# Designing a minibinder against a fibronectin type-III domain of collagen VII

An arginine on a loop of this fibronectin type-III domain, from the human collagen alpha-1(VII) chain, offers a positive charge in an otherwise largely nonpolar site. The design aimed at it is a helical minibinder of 65 residues. All structures and binding outcomes here are computed, and none is measured.

Target sequence: PSIELRVVDTSIDSVTLAWTPVSRASSYILSWRPLRGPGQEVPGSPQTLPGISSSQRVTGLEPGVSYIFSLTPVLDGVRGPEASVTQTPVCPRG

Starting binder: NNNFANMSLKARKAMLKFEGHQILKDMEDEVRELLGGDEEEAERIIAVLRRAWQRFADALEALED

Predicted starting complex, target first:
């Protein structure tokens, strides 16, 4: 089964993600990019996380812009299935 | 698994390949435990297991829509 990737907190310029640890994962590749609409492509911002990771706070995000966050587990150089979630950094009561 | 049936072929291949590697690592650990101090024999058996897995992985990668 694929990774269960969830948003567990947001702020005006950050999003905190969590996931169920993947057995035997040596690392995870977390990336994110803004969703600005058709015809505008922005390179992702990949970050490699240790295999023991189960959450990550992503900061420096543009307020009010929707982002797609993608997480891929890795074992011995083999990439597993990618999971993704979309979120706009906002205050919870905004 | 419900989510498997909704995945693209590419995603299904990635999941099966990754799960196969997880299983292979579990088997390697078990062989090393069972054969304790006979490291040469354990590694020989592990090499056989790795080759068998690679044949399945190659076949899996060759599937087309």

The binder initially meets the site through helix 2. Its D26 and D29 form salt bridges with the target's arginine, R24, while its K25 pairs with the target's D76. Binder F18 lies against a patch formed by target V22, P73, V74, L75 and G80. Each trial is compared with the template, meaning the best design so far.

## The charged loops and the nonpolar patch

Trial 1 makes the binder replacements K25R and D29M, and the variant is predicted to bind worse. In the template, K25 rests on target R24 and L75 while bridging to D76, and D29 pairs with R24. The variant has no reliable pose from which to read new contacts. Arginine keeps the charge at position 25 but changes its shape, and methionine cannot form a salt bridge, so either could be responsible.

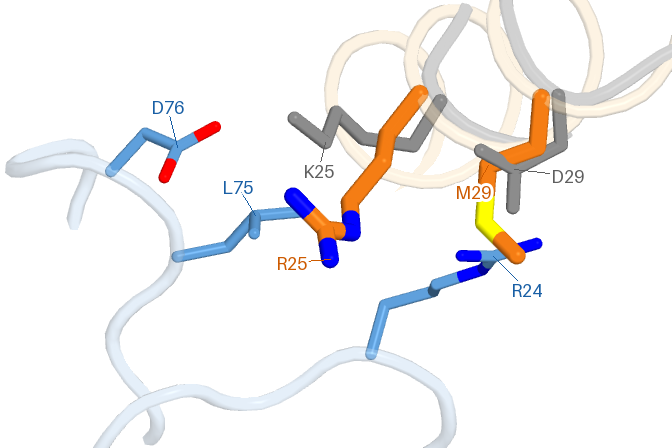
K25R and D29M laid onto the template's pose near target R24, L75 and D76, with old side chains gray, new ones orange and target residues blue. Dashes in these pictures mark polar contacts in a single prediction; a bond that most other predictions lack is treated as absent in the text.

Trial 2 combines A14F, F18I and K25L, and predicted affinity decreases sharply. Binder A14 only grazes target R79, G80 and P81, whereas F18 covers the nonpolar patch and K25 pairs with D76. The model cannot place the variant with confidence. Losing both a broad ring and a charge plausibly outweighs anything that extra bulk at position 14 might add.

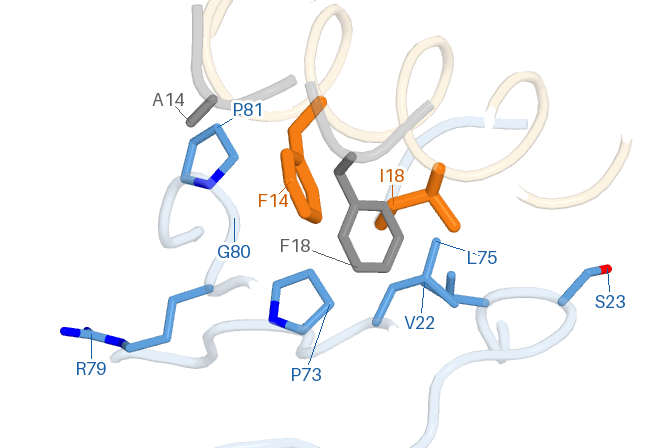
F18I and A14F beside target V22, P73, L75, G80 and P81.

With M15Y and H21M, trial 3 is predicted to bind far better. Binder Y15 lies on target P1 and P81, as the methionine did, and aromatic rings generally stack well on proline. M21 keeps the histidine's contacts with target L75 and V78 and also reaches D76. Elsewhere, binder F18 and W53 gain contact with V78, while Q22 loses its packing on R24. A closer nonpolar fit may explain the gain, though neither replacement is tested alone. This variant becomes the template.

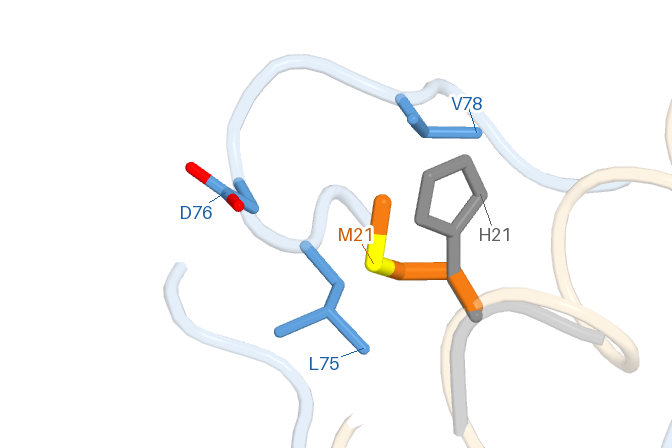
H21M beside target L75, D76 and V78.

Trial 4 introduces K25V, D26A and D29Q, which together are expected to reduce affinity greatly. The original residues supply the salt bridges from helix 2 to target D76 and R24, and their replacements are all neutral. No dependable pose emerges, which suggests that the charge pairs help hold the helix in place.

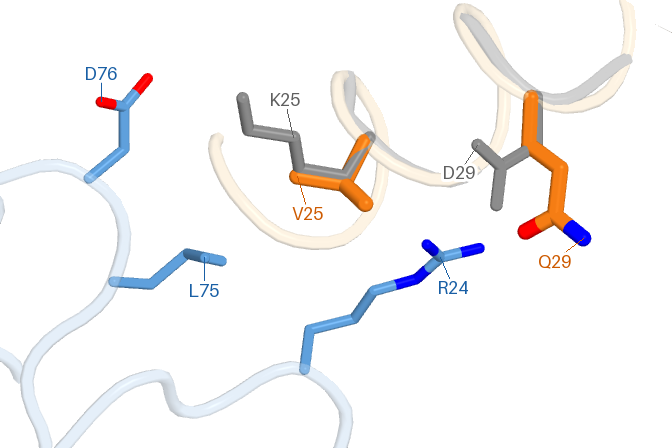
K25V and D29Q laid onto the template's pose near target R24, L75 and D76.

In trial 5, the set F18L, Q22W and K25I is predicted to be very harmful. Binder Q22 had hydrogen-bonded to the backbone of target S23, between the contacts made by F18 and K25. The variant's position on the target is uncertain. It is more hydrophobic at positions 22 and 25, but this apparently does not make up for the lost ring and polar contacts.

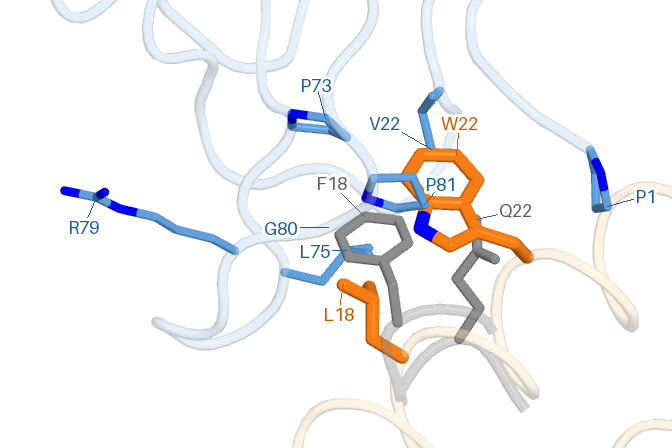
F18L and Q22W near target P1, V22, P73, L75 and G80.

Trial 6 tests K17W, F18I and K25H, and is predicted to bind much worse. In the template, binder K17 leans on target V78, which F18 also touches. Again the model settles on no clear pose. Isoleucine lacks the flat face of F18, and histidine is shorter than lysine and mostly uncharged, making it a doubtful partner for target D76.

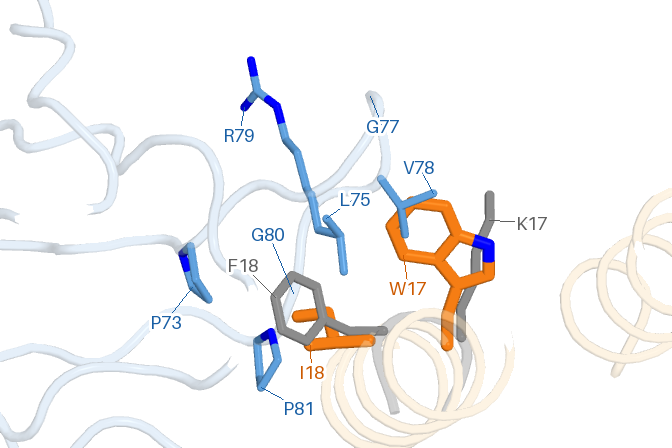
F18I and K17W laid onto the template's pose near target P73, L75, V78 and G80.

## The edges of the patch

Trial 7 brings A11N, Q22I and E61D, and predicted affinity increases. Where binder A11 hardly reached target P81, N11 rests against it and hydrogen-bonds to the backbone of E82. I22 trades the glutamine's hydrogen bond for packing on target S23 and R24, whose long side chain has a nonpolar stretch. Position 61 has no stable target contact before or after, and binder M21 loses touch with D76. The new contacts at 11 and 22 are the likeliest source of the gain, and all three replacements enter the template.

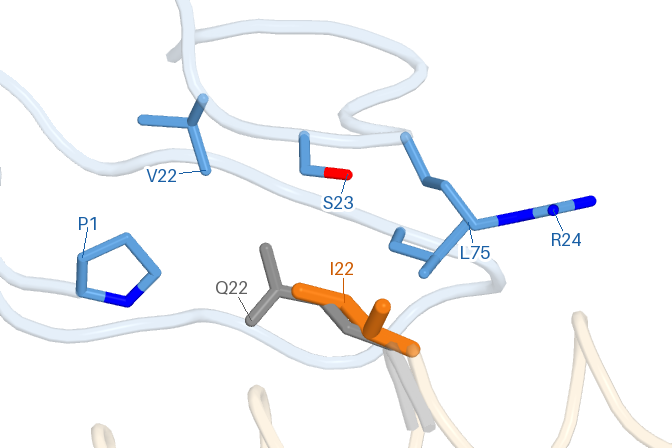
Q22I beside target V22, S23 and R24.

N2H, K17Y and F18W follow in trial 8 and are expected to reduce affinity substantially. Binder N2 and K17 only brush target S2 and V78, respectively, so F18 is the one well-engaged residue changed. Tryptophan remains aromatic but may be too large for the patch. Without a trustworthy pose, that explanation stays tentative.

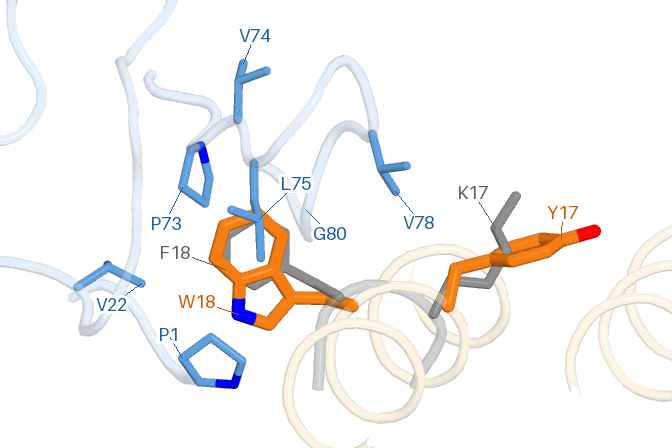
F18W and K17Y near target V22, P73, V74, L75, V78 and G80.

For trial 9, with N11A, I22F and K25E, predicted affinity falls steeply. Alanine cannot make the side-chain hydrogen bond from binder N11 to target E82, and phenylalanine is bulkier than the isoleucine lying on S23 and R24. Glutamate puts a negative charge where lysine paired with target D76. Repulsion there is a plausible cause, although the variant cannot be docked with certainty.

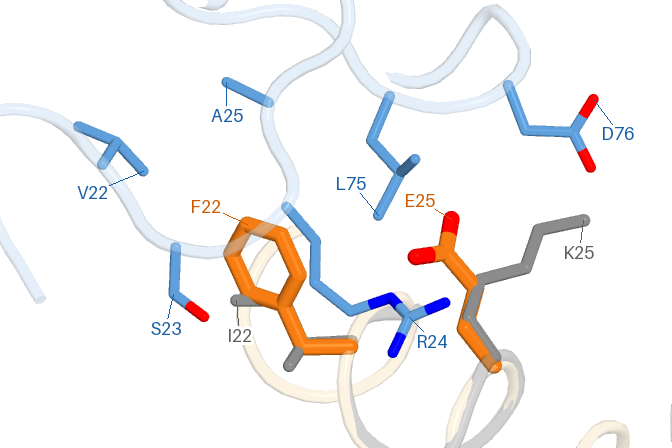
I22F and K25E laid onto the template's pose near target S23, R24, L75 and D76.

Trial 10 pairs F18L with D26S and is predicted to bind far worse. Leucine offers the nonpolar patch less surface than phenylalanine, and serine gives up the salt bridge from binder D26 to target R24. The pose is unresolved even with binder K25 retained, so keeping that lysine is not enough on its own.

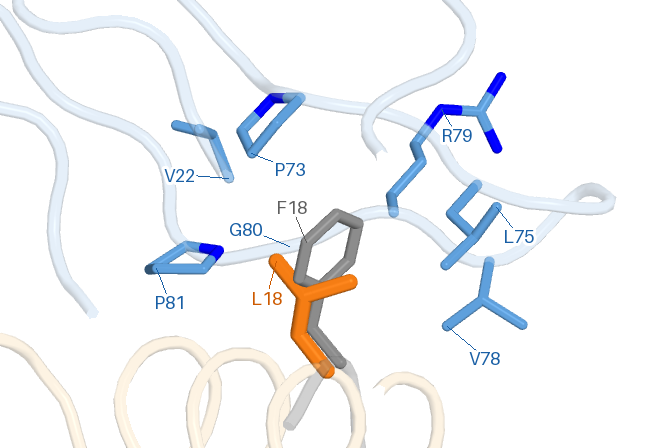
F18L laid onto the template's pose near target V22, P73, L75, V78 and G80.

The replacements in trial 11 are F18H, E19D and R50N, a combination predicted to be strongly harmful. In the template, binder E19 just grazes target P1, and R50 reaches from helix 3 to form a salt bridge with target D76. Asparagine removes that charge, while histidine presents a smaller, more polar ring to the patch. No credible pose is found, and either loss could matter.

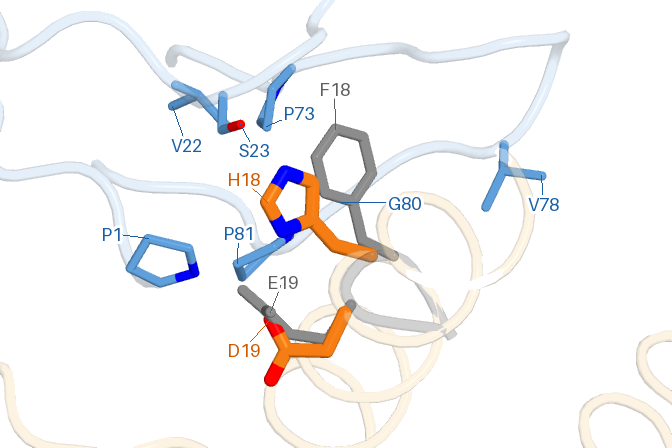
F18H and E19D laid onto the template's pose near target P1, V22, P73, V78 and G80.

Trial 12, with N2D and D29E, leaves predicted affinity about the same. Binder E29 keeps the salt bridge to target R24, suggesting that this position accepts either length of acidic side chain. Position 2 loses its faint contact with target S2, and binder I22 slips off S23, with little apparent net cost. The template stays as it is.

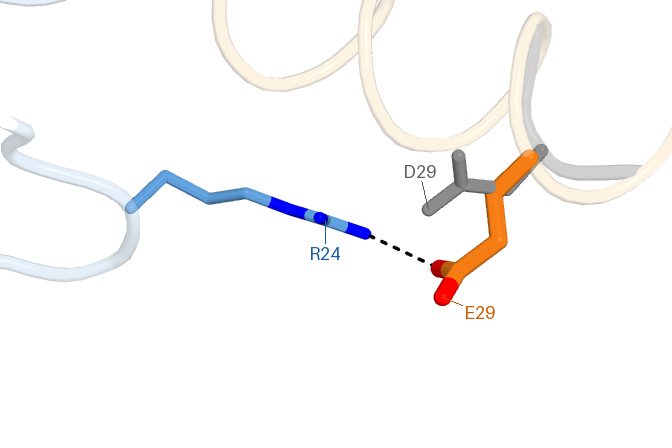
D29E beside target R24.

## Helix 3 and the loop from D76 to P81

Trial 13 makes A14S and R50E, and predicted affinity decreases. Binder S14 sits against target G80 just as the alanine does in the template. E50, however, loses the arginine's salt bridge to target D76 and finds no other lasting contact. Binder I22 also leaves S23. The charge reversal is the more likely cause, since a similar loss at I22 is tolerated in trial 12.

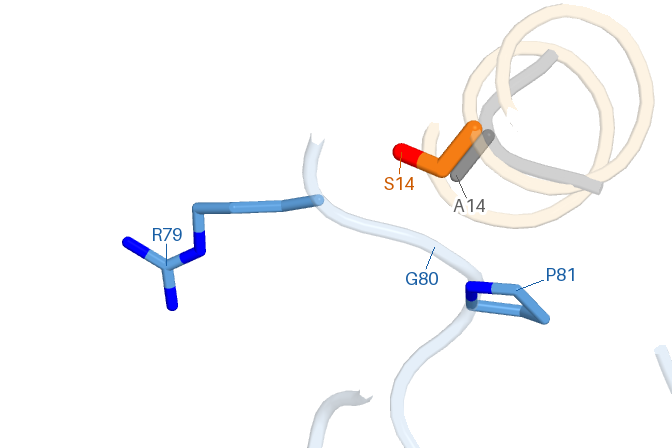
A14S beside target R79, G80 and P81.

In trial 14, A14N, E19K and W53L are expected to reduce affinity by a large margin. Binder N14 still meets target G80, but K19 loses the slight contact with P1. L53 no longer reaches target V78 as the tryptophan did, and binder F18 and I22 lose contact with V78 and S23, respectively. One reading is that a larger, polar residue at 14 and the changed packing at 53 disturb the fit around this loop.

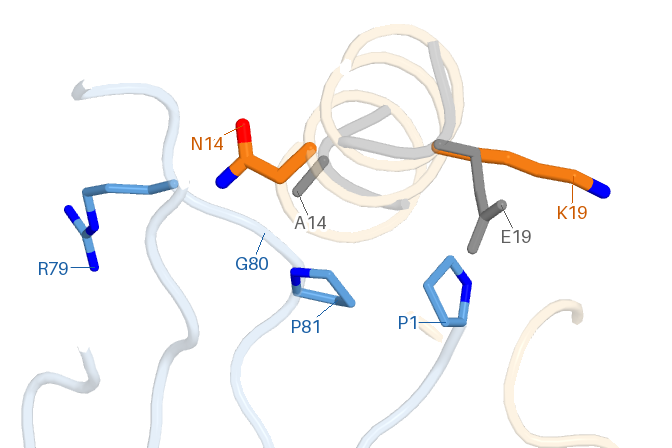
A14N and E19K near target P1, R79, G80 and P81.

Trial 15 combines M7Y, N11D and M21S, and the variant is predicted to bind much worse. Binder M7 has only a glancing contact with target S2. At position 11, aspartate lacks asparagine's hydrogen-bond donor and brings a negative charge near target E82. Serine is probably too short to cover target L75 and V78 as M21 does. These remain inferences, because the pose is uncertain.

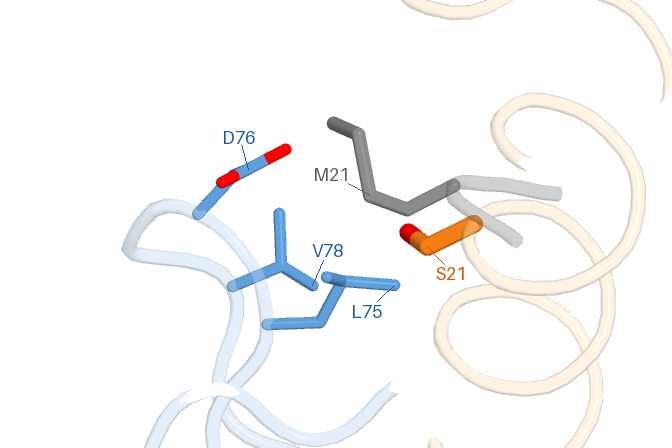
M21S beside target L75, D76 and V78.

E41A, W53Y and L60V make up trial 16, which is expected to enhance affinity. Binder positions 41 and 60 have no stable target contact in either design. Y53 only skims target V78, where the tryptophan rested on it, while binder M21 regains contact with D76. The contacts do not clearly explain the gain, which may involve how the helices fit together. All three replacements pass into the template.

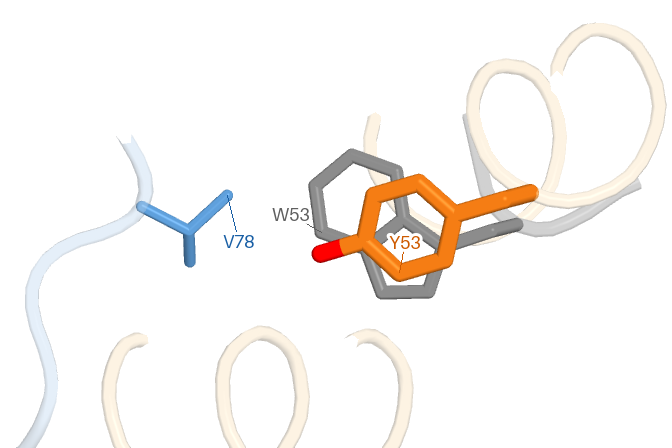
W53Y beside target V78.

Trial 17 tests E40K, V48P and R55A, and is predicted to be harmful. None of these helix 3 positions holds a target contact before or after. Even so, binder R50 loses its salt bridge to target D76, while M7 gains contact with P81. Proline tends to distort helices, so V48P may displace the nearby R50. The variant is not carried forward.

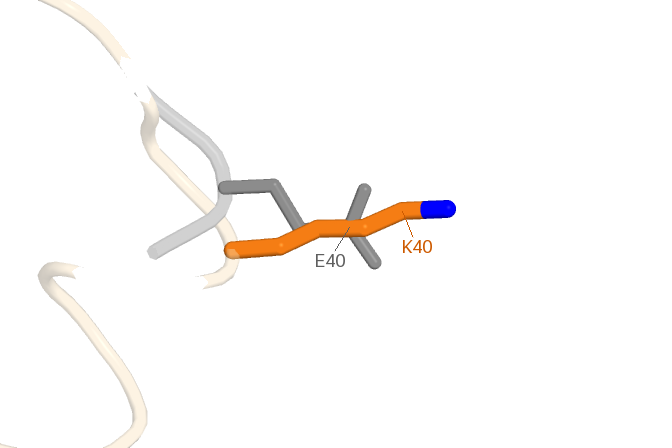
E40K on the binder, with no target residue close enough to be drawn.

## The whole interface

The best design is the one from trial 16, which carries A11N, M15Y, H21M, Q22I, E41A, W53Y, L60V and E61D. It is predicted to bind far better than the starting binder, and its interface is modelled with confidence.

Final binder: NNNFANMSLKNRKAYLKFEGMIILKDMEDEVRELLGGDEEAAERIIAVLRRAYQRFADAVDALED

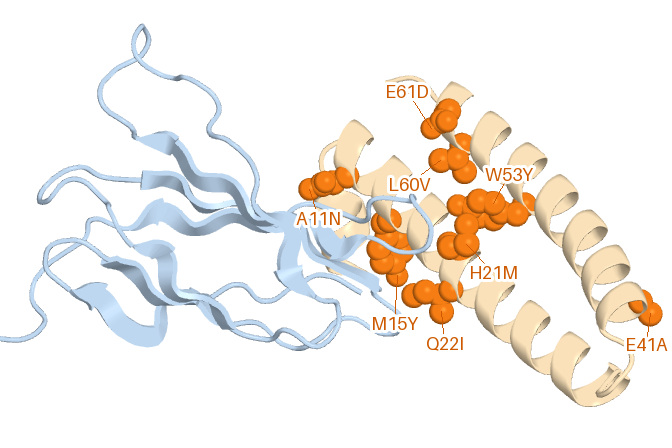
The final complex, with the target pale blue, the binder pale orange and side chains that differ from the start as orange spheres.

The predictions favor a nonpolar center on helix 2. Binder F18 spreads over target V22, A25, P73, V74, L75, V78 and G80, and M21 lies beside it on L75, D76 and V78. Toward one end, the favored design has Y15 on the target's P1 and P81, E19 against P1, a small A14 over G80 and P81, and N11 hydrogen-bonding to the backbone of E82.

At the other end, the predictions favor matched charges. Target R24 pairs with acidic binder residues at 26 and 29, with glutamate tolerated at 29, and packs against binder I22. Target D76 pairs with binder K25 and R50.

Every variant that replaces binder F18, K25, D26 or R50 is predicted to bind worse, though each carries other changes too, so the individual costs are unknown. On that evidence, the predictions favor keeping phenylalanine at 18 and lysine at 25, and avoiding lost or reversed charges opposite target R24 and D76, a short polar residue at 21, or a proline within helix 3.